Engineer: The binder covers a patch of strands and loops on a MepB family protein from unclassified Halobacteriovorax, where aromatic side chains lie among charged ones.

The target is: MRRVFIGEIDIKKISEKLDSYIIHEEAQEYNGCSYIYEGKYYIQRSSKVTPKKVGQFVTLWKRDESGKTIPYHLNDPLDYVLIICDTESEQGYFLFPKDALVKKGILSSEYKEGKRGFRLYPKWDQATSKQAISSQKWQLDYFFNGTFQGIR

The starting 94-residue minibinder is: DAAEKEAKALLKELEKLLKEAQKLQKEIKSASEGEKKKIKAKLDKVVKKFADVLPEFHEALVDTKDEDAMEKLDKLQRMGTKMFNQAAIQIDNN

Analyst: The structures, and every verdict on whether binding rises, falls or holds, are computed rather than measured. Each trial is compared with the working design, the best so far.

Engineer: Give me a call on binder substitution M70H: keep, cut, or indifferent?

Analyst: Indifferent; predicted binding is flat. On helix 3, histidine still rests against target R116 and adds a hydrogen bond to it. Binder H58 loses its hold on target Y30, which may offset that gain. M70 stays.

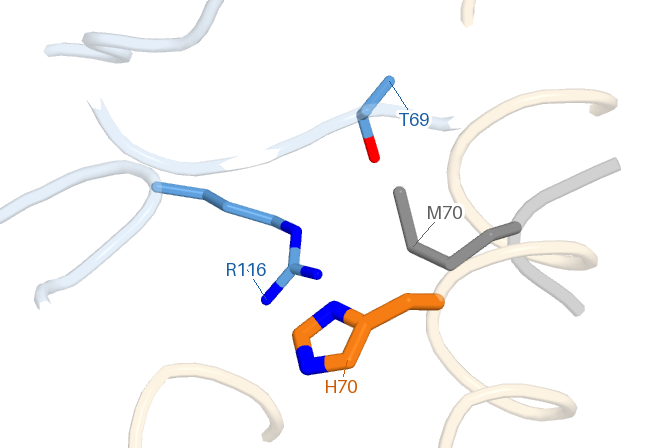
M70H beside target T69 and R116, with the old side chain gray, the new one orange and target residues blue. Here and below, any dashes link polar atoms that lie close in one sampled model; some don't hold up in repeat predictions, and the text doesn't count them.

Engineer: Is the T81V variant worth pursuing?

Analyst: Not for binding, which is predicted to be unchanged. Either side chain on helix 3 only grazes target Q28 and E29, so the hydroxyl seems unimportant. T81 stays.

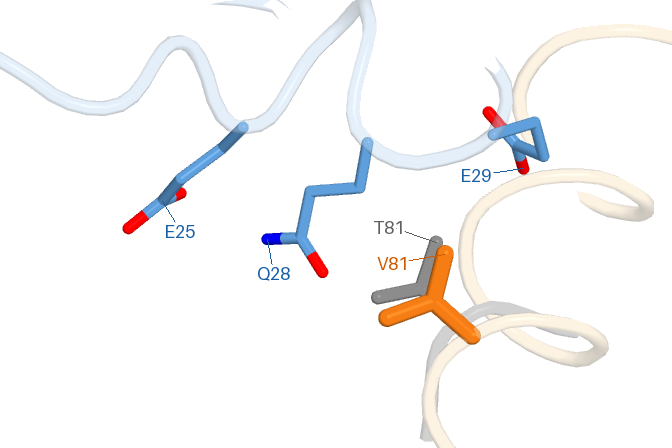
T81V with target E25, Q28 and E29.

Engineer: Does P55M confer improved recognition of the target?

Analyst: No, modelled recognition worsens. Proline on helix 2 touches target K48, and methionine also reaches T50 and F57. Binder H58 loses target Y30, but that also happens with the neutral M70H, so the contacts don't fully explain the drop. P55 stays.

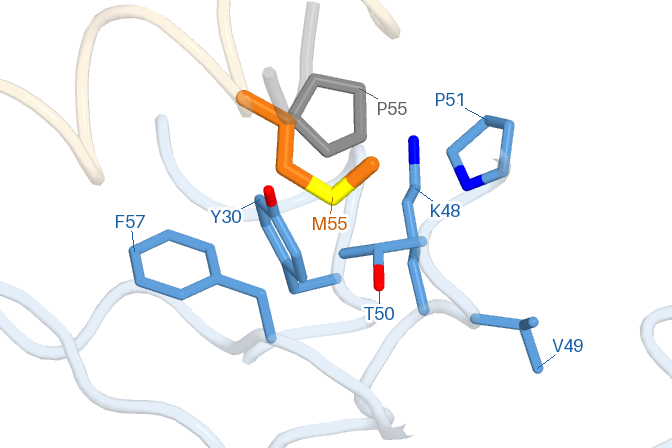
P55M among target Y30, K48, T50 and F57.

Engineer: Does T64W do anything to binding at all?

Analyst: Yes, it's predicted to strengthen it. This loop position gives up a backbone hydrogen bond to target R116, and tryptophan finds no lasting partner. The binder shifts, bringing its D52 against target P51 and its P55 against target T50, so the benefit may be indirect. W64 enters the working design.

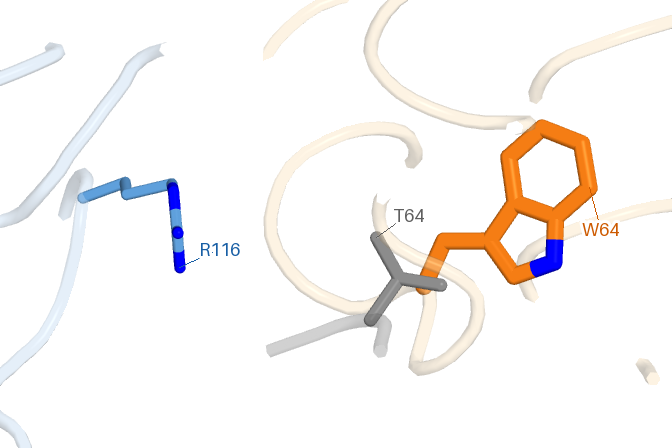
T64W near target R116.

Engineer: How does R78M+D92E alter the way the binder recognises the target?

Analyst: Predicted recognition worsens. On helix 3, R78 bonds to the backbone of target E26 and pairs with E29, despite lying near the target's positive R63. Methionine merely brushes R63. Position 92 loses a faint contact with target R3, and the binder shifts. The lost polar bonds may matter, but neither substitution is tested alone, and both are dropped.

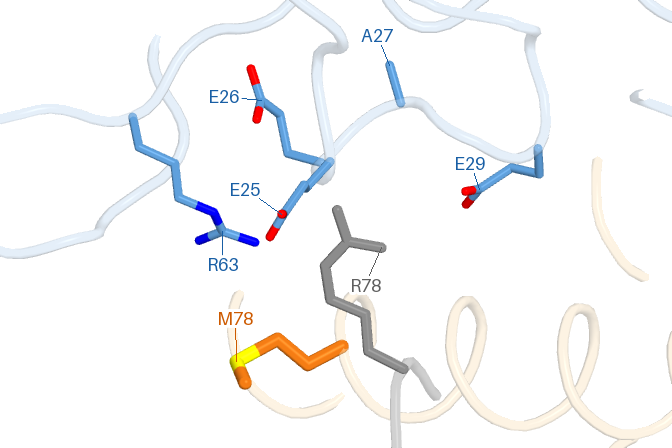
R78M with target E26, E29 and R63.

Engineer: Any binding benefit from T81Y?

Analyst: None. It's a predicted liability. Threonine now skims target I6, whereas tyrosine lies against target E29. Since valine is tolerated, the ring may be too bulky here. T81 stays.

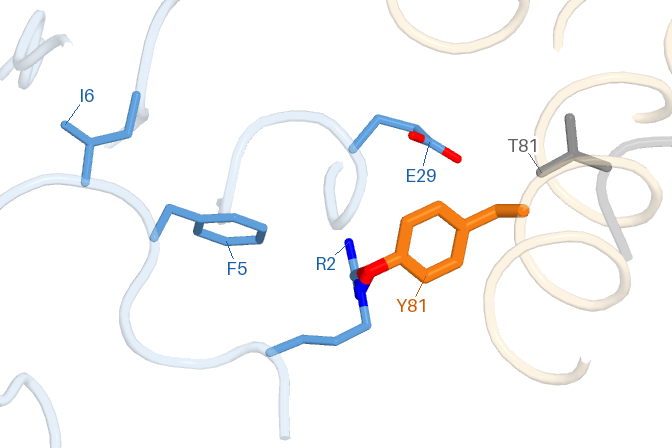
T81Y with target F5, I6 and E29.

Engineer: Your call on H58R: keep, cut, or indifferent?

Analyst: Cut; predicted binding is far worse. Histidine on helix 2 hydrogen-bonds to target Y30 and nestles against Y30, F57 and T59. With arginine, the binder can't be placed reliably. A long, charged chain probably suits this largely aromatic site poorly.

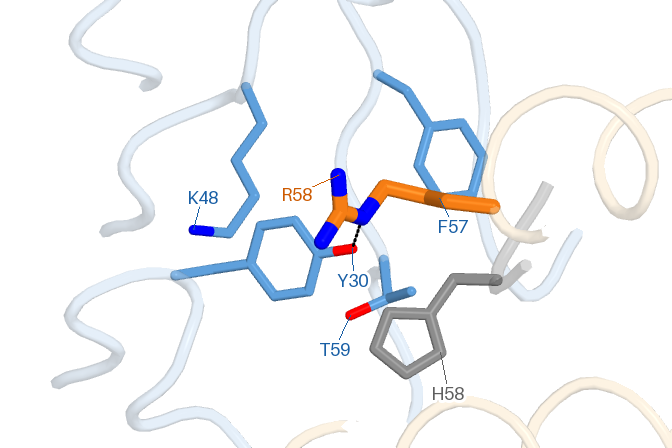
H58R among target Y30, F57 and T59.

Engineer: Is W64V worth pursuing for binding?

Analyst: Yes, it's expected to bind better. Neither residue holds a contact with the target, so the contacts don't explain the gain. V64 replaces tryptophan in the working design's loop.

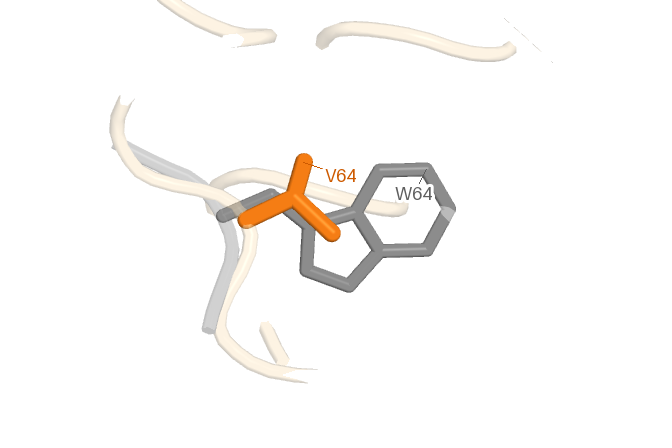
W64V, with no target residue close enough to draw.

Engineer: Does K40Y+E56W improve recognition?

Analyst: No, computed recognition worsens sharply. On helix 2, position 40 loses a backbone hydrogen bond to target R3, and binder D44 loses its salt bridge there too. Position 56 leaves target K52 for T50, P51 and K53, bonding to P51's backbone. Removing an acid beside lysines may hurt, though the two effects can't be separated. Neither is kept.

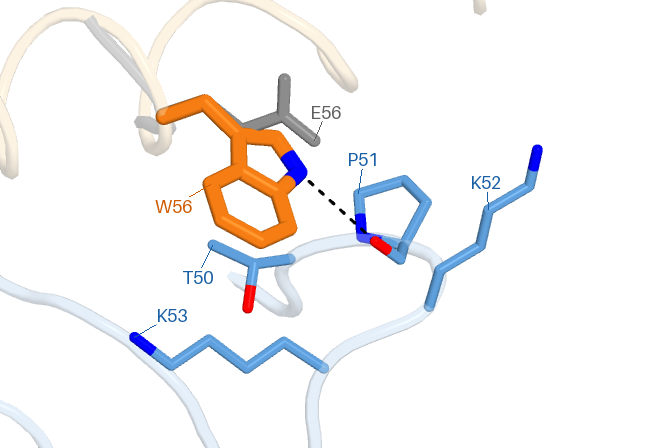
E56W beside target T50, P51, K52 and K53.

Engineer: Does L61H do anything to binding?

Analyst: Not really, it's predicted to be neutral. Leucine on helix 2 leans on target W61, while histidine hardly reaches it, suggesting that this contact can loosen at little cost. L61 stays.

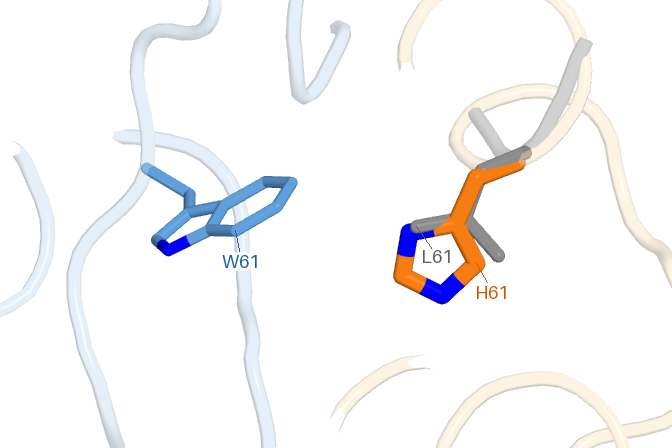
L61H next to target W61.

Engineer: How does D44Q alter recognition?

Analyst: Modelled recognition is unchanged. Glutamine removes the helix 2 salt bridge to target R3, and binder D92 loses its own bridge to that arginine. Both appear dispensable, perhaps because water competes for such pairs. D44 stays.

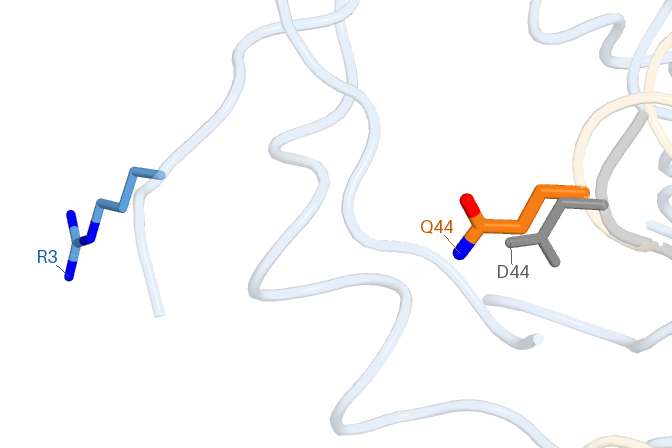
D44Q next to target R3.

Engineer: Any binding benefit from D74R+R78L?

Analyst: Yes, a predicted benefit. On helix 3, D74 pairs with target R63. Arginine instead bridges to target E26 and E29, bonds to E26's backbone and lies along W61, although it sits near R63's like charge. Leucine removes position 78's own positive charge beside R63 and just grazes target E29. Better charge matching is plausible, but the credit belongs to the pair. Both join the working design.

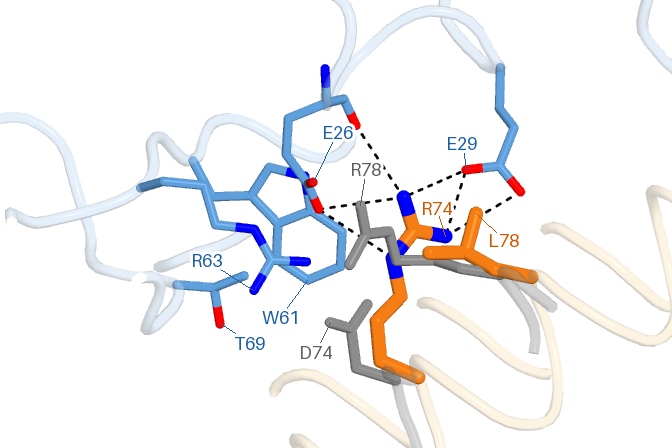
D74R+R78L with target E26, E29, W61 and R63.

Engineer: Keep, cut, or indifferent on V62W?

Analyst: Cut; predicted binding falls steeply. Valine on helix 2 fits against target F57, W61 and R116. Tryptophan adds target T59, but binder L61 loses target W61, and binder R74 loses its bridge to target E26. The large ring probably crowds an already filled site.

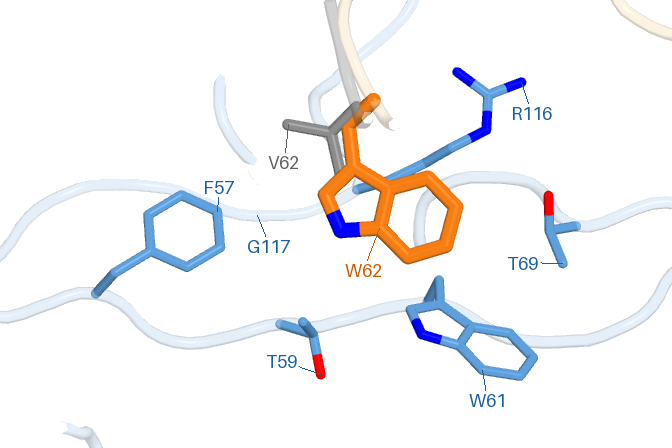
V62W among target F57, T59, W61 and R116.

Engineer: Is E71Y+D92Q worth pursuing?

Analyst: Not for binding; the prediction is about the same. On helix 3, tyrosine keeps glutamate's contact with target K68 and T69, but trades a salt bridge to R63 and one hydrogen bond to T69 for a bond to R116. Q92 loses the bridge to target R3. Gains and losses may balance, and neither substitution is kept.

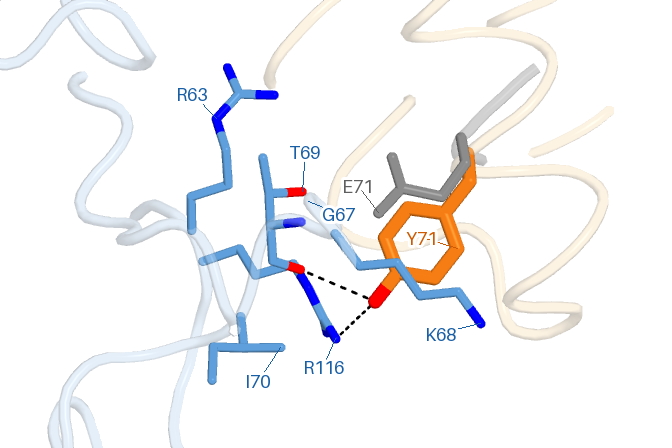
E71Y with target R63, K68, T69 and R116.

Engineer: Does H58T confer better recognition?

Analyst: No, predicted recognition is far worse. Threonine touches target F57 and W61 but loses histidine's contacts with E29, Y30 and T59, including the Y30 hydrogen bond, and the binder shifts. With both longer and shorter replacements faring badly, histidine's shape and bonding geometry seem to matter. H58 stays.

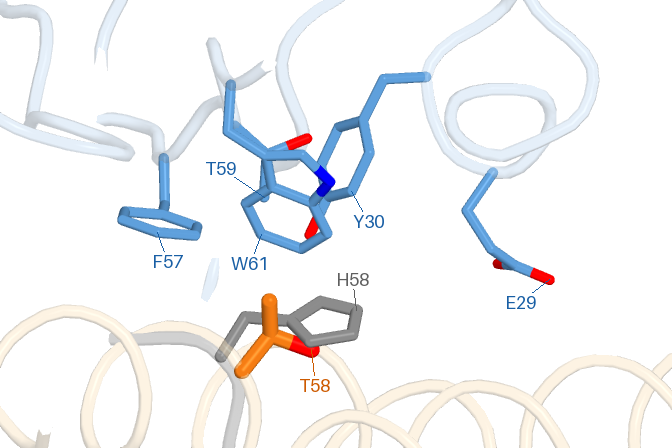
H58T among target E29, Y30, F57, T59 and W61.

Engineer: Which design comes out best overall?

Analyst: The one carrying T64V+D74R+R78L. It's predicted to bind far better than the start, with a confidently modelled interface.

Its sequence is: DAAEKEAKALLKELEKLLKEAQKLQKEIKSASEGEKKKIKAKLDKVVKKFADVLPEFHEALVDVKDEDAMEKLRKLQLMGTKMFNQAAIQIDNN

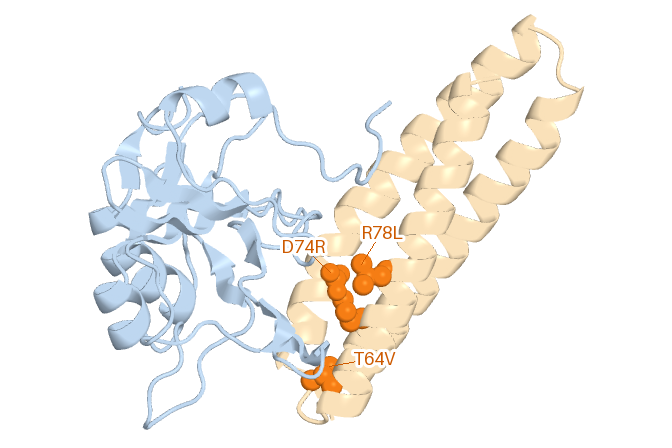
The final complex, with the target pale blue, the binder pale orange and side chains that differ from the start as orange spheres.

Engineer: So what does this target want from a binder?

Analyst: On helix 2, the predictions favor histidine at 58, bonded to target Y30, and a compact hydrophobic residue at 62 against target F57 and W61. Binder E59 pairs with target K53 and R119, though no trial tests it. On helix 3, they favor arginine at 74, reaching target E26 and E29, together with leucine at 78. Valine does best of the residues tried at loop position 64, for unclear reasons.

They disfavor arginine or threonine at 58, tryptophan at 62, methionine at 55, tyrosine at 81, and the pairs K40Y+E56W and R78M+D92E. Salt bridges to target R3 seem optional, and a larger side chain that touches more of this surface is often predicted to bind worse.